The target was a bacterial transcriptional regulator of the XRE family: MNNRVKELRKKLKLSGDKFGSKLGVKRSTISNLENQTRNLTEQMIKSICREFNVNEEWLRYGNGPMFNSLKEISLDELALDLTPLELNIIKAYFSLDKEIRQKAIAHFLDCLNKS

The starting design was an 86-residue minibinder: SSFRIPLEDIYDFFYDIAYEMAKRMVRAGVDEEYEEYVDDSIEELKEFVDSIGRMKPYIKVHLKEILDKVRDAAPDILEDVKRELS

This is the structural model for those sequences.
Amino acid sequence: MNNRVKELRKKLKLSGDKFGSKLGVKRSTISNLENQTRNLTEQMIKSICREFNVNEEWLRYGNGPMFNSLKEISLDELALDLTPLELNIIKAYFSLDKEIRQKAIAHFLDCLNKS
Amino acid sequence: SSFRIPLEDIYDFFYDIAYEMAKRMVRAGVDEEYEEYVDDSIEELKEFVDSIGRMKPYIKVHLKEILDKVRDAAPDILEDVKRELS
């Protein structure tokens, strides 16, 4: 279990300081967990899973994928720094049927090639 | 409530761009450059995703996995486009 905490942190590209900060603990707590000098509590397991969308079976037992299945994201989670008009264009595009989206892509690329 | 996008639709967005670029490169007679073009473009997109400071780290992981799937599809895209345009 503790070795998977380090694997998770490395996969997320977070320092011990940043990883601990998101969990409300000190860097030394993370270091002690990863070095197996401190055991994961039930509260810490729940905090890791909640904060980072981690599969609890993977964290506890190594079963299944590291992250819970993610089938969709909100536009806000993309964290793009766009104007409301630009965001509405993105919403409109993803509201189209798949076949229409393919045609839209072709037209957009044609527009970009005009001089 | 916020607008939600299936990850499959994000994959399709990048796949459709790669497909259209393959068509253009085949028509222009430079399709031998296609796989390198896709590889370079995917690396630039990964760097862009990594640069978005407000994006949660696990979202970045999923987006980069999508980009890798598009890169892996490039040879099949090129084959399909060549068949379509023949």

At the site, the binder's short strand paired with the target's strand around I73. Its first helix lay along target F94, R101 and I105, while its third reached target K11, L12 and F67. Nothing here was made or tested, so structures and outcomes alike are predictions.

We began with R54->G, in a binder loop grazing target A79, and K64->R, where a third-helix lysine sat near the like charge of target K13. The predicted verdict was an improved binder, and both swaps entered the parent sequence. R64 lay against K13 and hydrogen-bonded to the target's K11 backbone. Arginine's longer reach may have helped, though neither swap was tried alone.

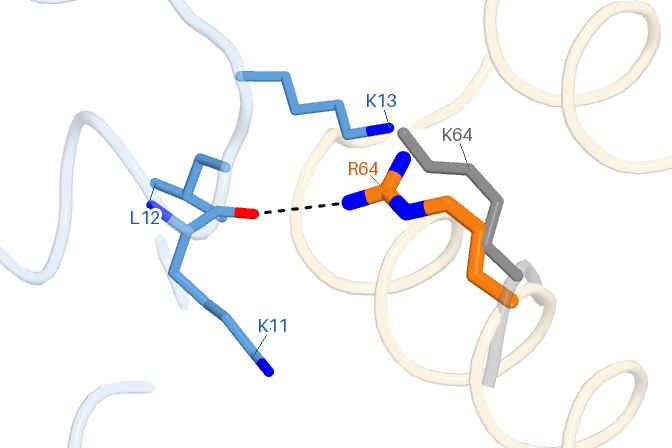
K64->R beside target K11, L12 and K13, with the old side chain gray, the new one orange and the target blue. In every panel, a dashed line is a polar contact in that particular model; the text goes by what most predictions agree on, which may be fewer bonds.

Round two combined D9->E and V61->I. Binder D9 touched target F94 and paired with K98 and R101; binder V61 rested on target K11, L12 and F67. As modelled, the variant underperformed the parent sequence. E9 lost K98, I61 lost L12, and R64's hydrogen bond disappeared. Perhaps isoleucine's extra bulk shifted the third helix.

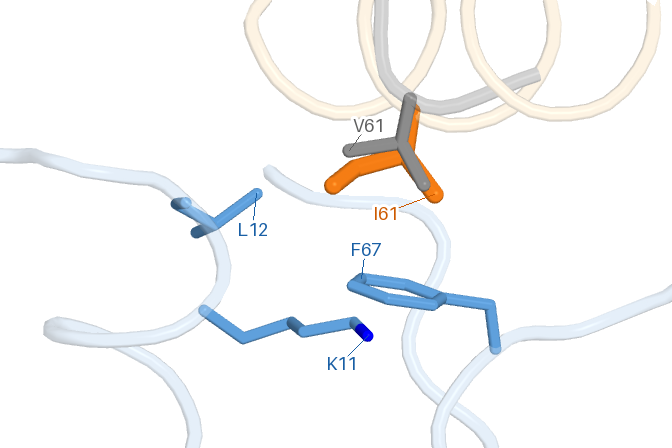
V61->I beside target K11, L12 and F67.

Next came F3->Q and E20->Q. Binder F3, just before the strand, lay against target K91 and F94, and first-helix E20 against target A106 and L109. The pair compromised predicted affinity. Q20 kept its neighbors, but Q3 lost F94, suggesting that a polar amide was a poor substitute for the ring.

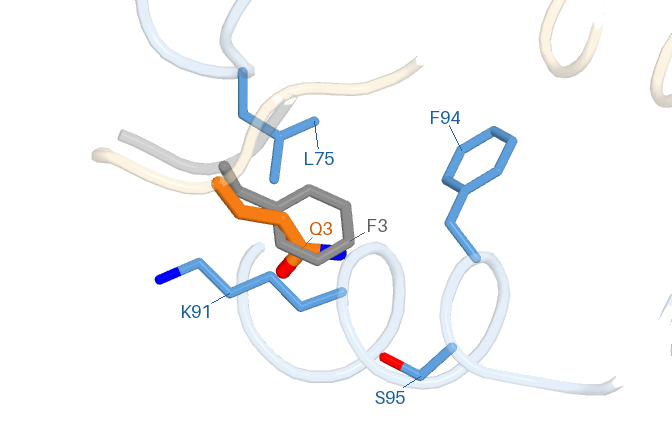
F3->Q beside target L75, K91, F94 and S95.

Round four made L7->F and P57->Q. Binder L7 touched target L70 and K71, and third-helix P57 sat on target L12 and L14. The thing to know is that the predicted interaction weakened sharply. F7 kept its backbone bond to K71 but traded L70 for E72 and I73, while Q57 had no stable partner. Losing proline's compact, nonpolar fit probably contributed.

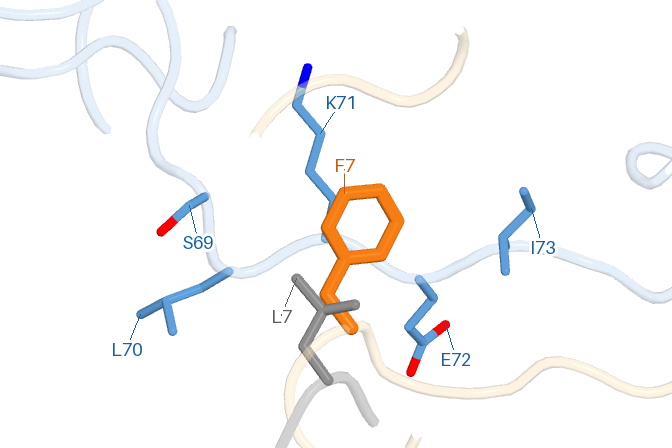
L7->F beside target L70, K71, E72 and I73.

We then had P6->M, at a strand residue skimming target K71 and E72, with P57->K, again at the proline on target L12 and L14. From what the model said, binding likely fell a long way. The binder could not be placed reliably, so there were no contacts to read. Lysine may have suited that leucine patch, flanked by target lysines, poorly.

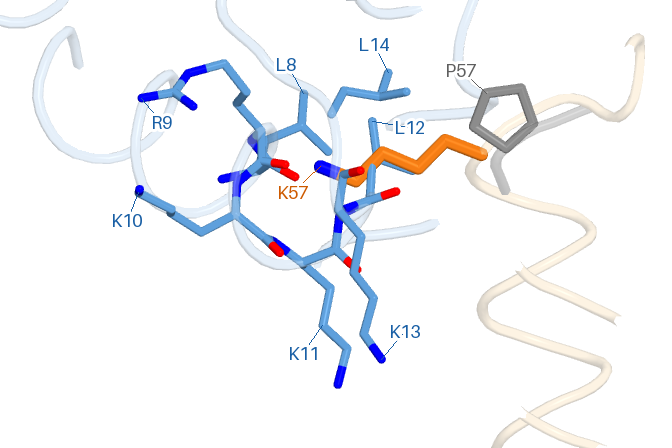
P57->K laid onto the parent's pose, near target K11, L12, K13 and L14.

Round six brought D16->N, R83->K and S86->A. Binder D16 touched target Q102 and I105; the other two, near the binder's tail, had no lasting partners. These swaps left predicted binding about where it was, and the parent sequence stayed. N16 kept I105 and lost Q102, so the charge there seemed dispensable.

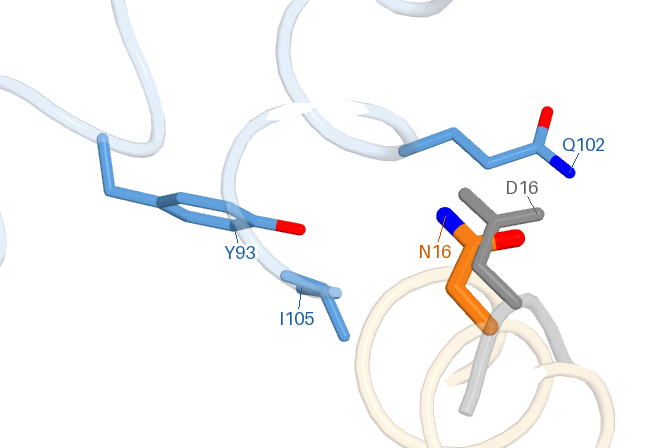
D16->N beside target Y93, Q102 and I105.

Then came I17->V, P57->E and V61->Y. Binder I17 touched target I105, while P57 and V61 shared the target patch around L12. The computed verdict was a severely impaired binder, with no trustworthy placement. A charge and a bulky ring plausibly disrupted that patch, though the shortened residue 17 could also have mattered.

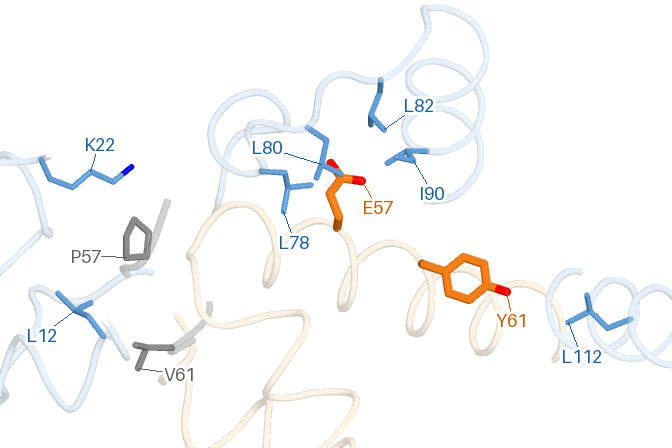
V61->Y and P57->E laid onto the parent's pose, with target residues including L12, K22, L78 and L80.

Round eight paired F3->H, at the ring on target K91 and F94, with R4->A, at a strand arginine salt-bridged to target E72. The variant was predicted to fall far short of the parent sequence. H3 retained its backbone bond to target L75 but left K91 and F94, and A4 could form no salt bridge. Backbone pairing alone apparently did not suffice.

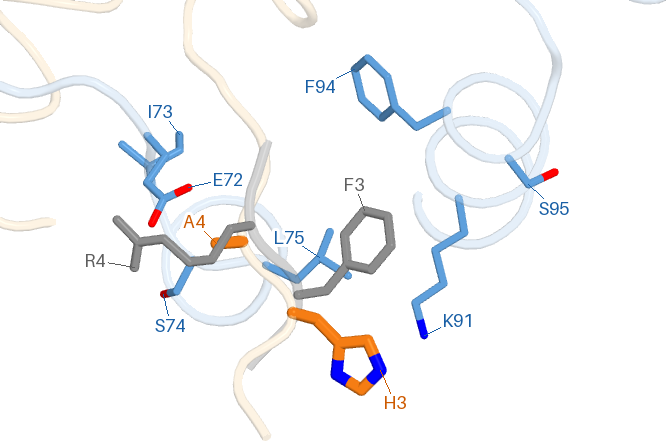
F3->H and R4->A beside target E72, S74, L75, K91 and F94.

Next were P6->S, I10->L and R64->K. Binder P6 brushed the target strand, I10 touched target I73, and R64 bonded to target K11's backbone. Together they lowered predicted affinity. S6 remained peripheral, L10 lost I73, and K64 lost the hydrogen bond while staying near target K13's positive charge. That fit a benefit from arginine, without isolating it.

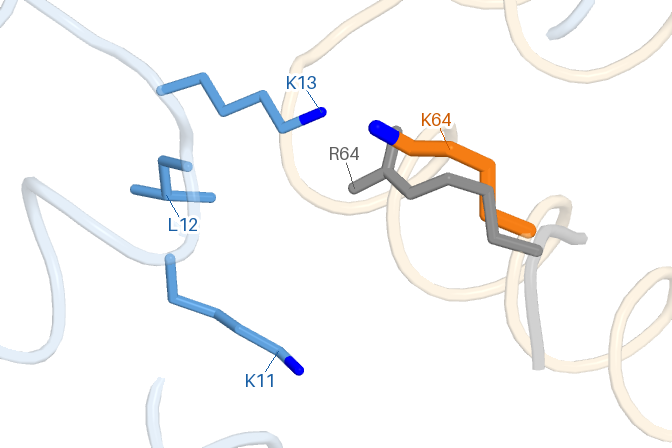
R64->K beside target K11, L12 and K13.

Round ten made F3->Y, I17->S and R24->E. Binder F3 touched target K91 and F94, I17 touched target I105, and R24 met target A106 and L109 and paired with D110. Here the modelled interaction became much weaker. Y3 lost F94, S17 only skimmed I105 and L109, and E24 bonded to target N113 instead. Lost nonpolar packing and an acid near D110 were both plausible costs.

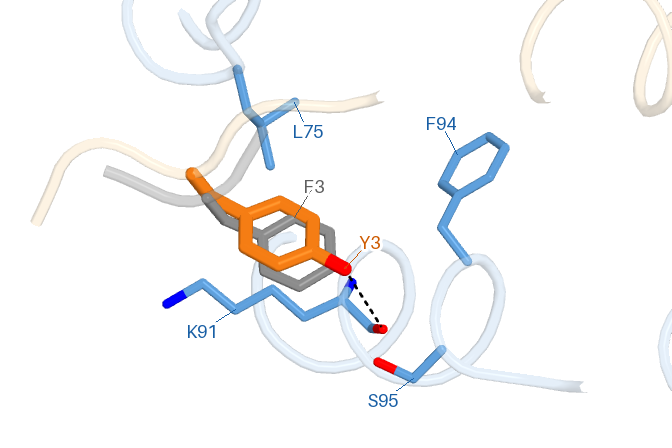
F3->Y beside target L75, K91, F94 and S95.

We moved to R27->L, V30->K and E79->R, one in each binder helix and none in regular contact with the target. By the model's account, these likely enhanced binding, and all three joined the parent sequence. The new side chains also stayed clear of the target. Elsewhere, binder D12 gained a salt bridge to target R101 and D9 lost one to K98, but the contacts did not clearly explain the improvement.

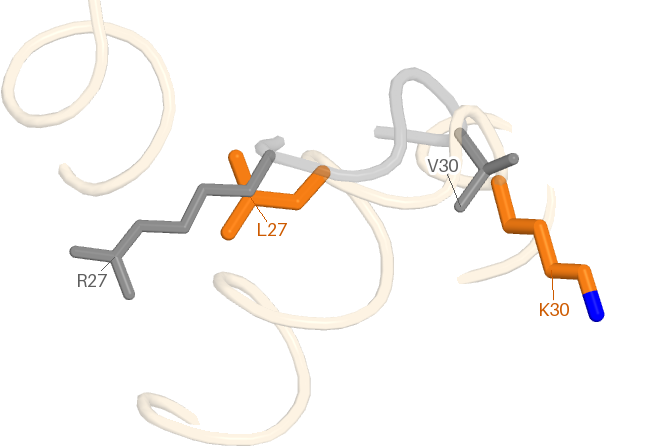
R27->L and V30->K, with no target residue near enough to draw.

Round twelve combined D9->A and R24->F, at binder residues salt-bridged to target R101 and D110, respectively. Predicted binding was essentially unchanged, and the swaps were not kept. A9 still touched target F94, and F24 leaned on target N113. Both bridges were gone, so they were apparently expendable, or new packing compensated.

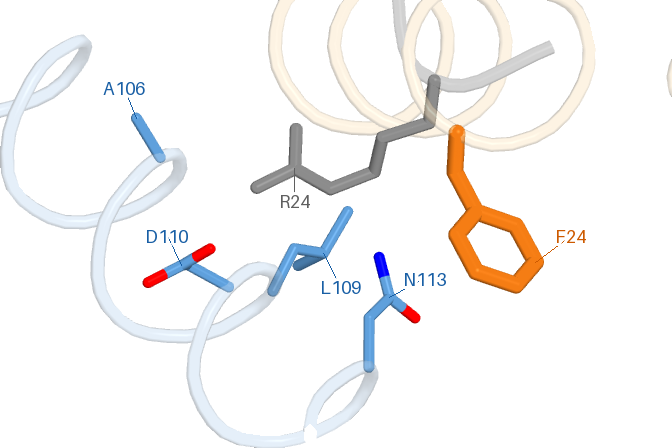
R24->F beside target A106, L109, D110 and N113.

Then came I5->M and V61->Q. Binder I5 bonded to target I73's backbone and touched F94; V61 sat on target K11, L12 and F67. The predicted verdict was a greatly impaired binder. M5 added contacts with target L75 and L78, while Q61 lost L12, as isoleucine had. Extra contacts were no guarantee, and a polar group on that nonpolar patch may have been costly.

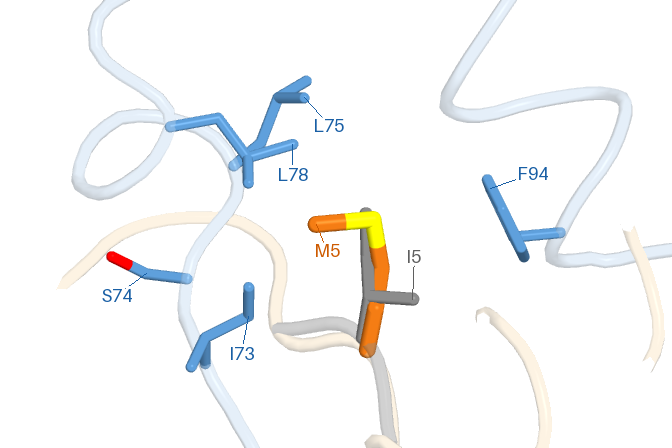
I5->M beside target I73, S74, L75, L78 and F94.

Round fourteen made D12->F, F13->D and E20->L along the binder's first helix. D12 paired with target K98 and R101, F13 nestled among target Y93, F94 and I105, and E20 touched target I105, A106 and L109. In the calculation, the variant badly underperformed the parent sequence. F12 lost its salt bridges, and L20 kept its neighbors. D13 bonded to Y93 and R101 but lost F94; those polar bonds probably could not repay putting a charge where the ring had been.

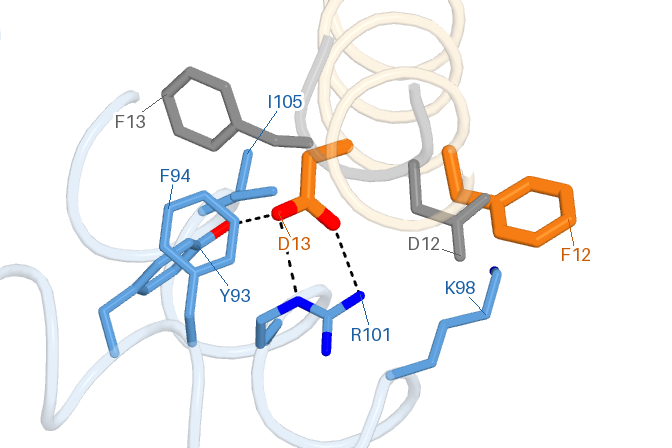
F13->D and D12->F beside target Y93, F94, K98, R101 and I105.

Next came F3->M and D50->Y. Binder F3 touched target L75, K91 and F94, and second-helix D50 paired with target K13. The swaps reduced expected affinity. M3 kept K91 and F94 but no longer packed against L75, and Y50 lay on K13 without a salt bridge. Either the lost ring or the lost charge could have been responsible.

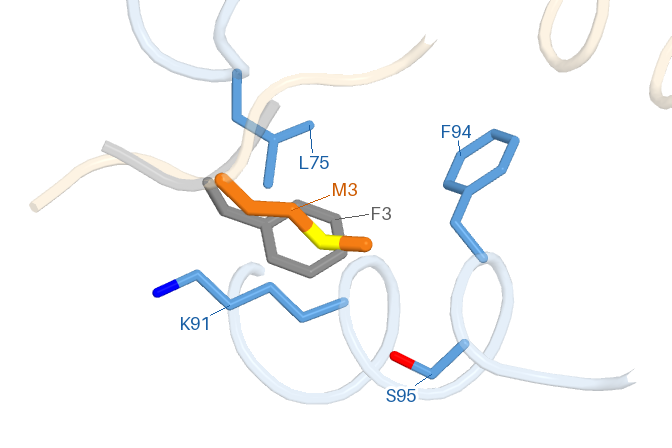
F3->M beside target L75, K91, F94 and S95.

Round sixteen paired L7->E, at the leucine on target L70, K71 and I73, with R24->M, at the arginine bridging to target D110. The predicted interaction weakened. E7 kept only its backbone bond, and M24 touched target N113. Since an earlier variant had tolerated losing R24, the lost leucine packing was the likelier cause.

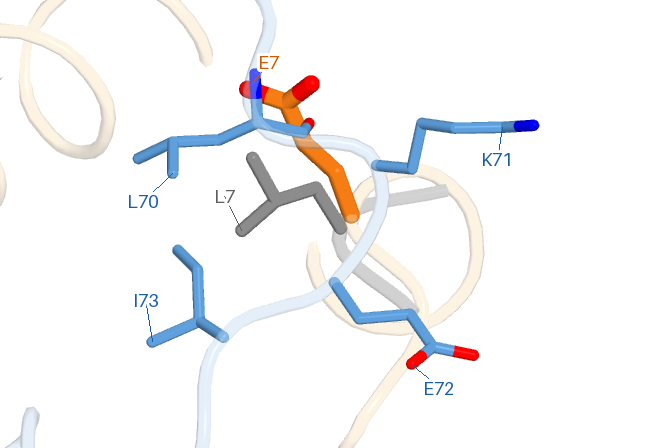
L7->E beside target L70, K71, E72 and I73.

The best design came from round eleven, carrying R27->L, V30->K, R54->G, K64->R and E79->R. It was predicted to bind far better than the start, with a confidently modelled interface: SSFRIPLEDIYDFFYDIAYEMAKRMVLAGKDEEYEEYVDDSIEELKEFVDSIGGMKPYIKVHLREILDKVRDAAPDILRDVKRELS

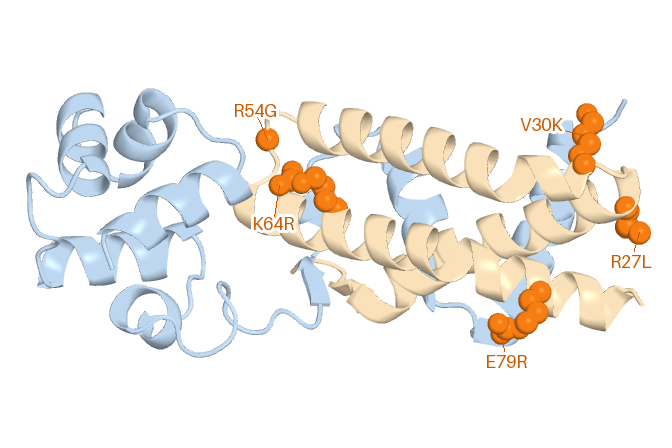
The final complex, with the target pale blue, the binder pale orange and side chains changed from the start as orange spheres.

So what did this target want? Swaps always came in groups, so single-position preferences remain inferences. The predictions favored backbone pairing from binder positions 3, 5 and 7 to target L75, I73 and K71, backed by nonpolar side chains: phenylalanine at 3 and 13 and isoleucine at 5 around target F94, leucine at 7, and isoleucines at 10 and 17 against target I73 and I105. Around target L12, they favored compact proline at 57 and valine at 61, with arginine at 64 reaching K11's backbone.

They also favored keeping binder R4, D12 and D50 opposite target E72, K98 and K13, whereas the charges at binder 9, 16 and 24 looked negotiable. What the predictions disfavored was polar or charged replacement of the nonpolar anchors, and extra bulk at 7, 57 or 61.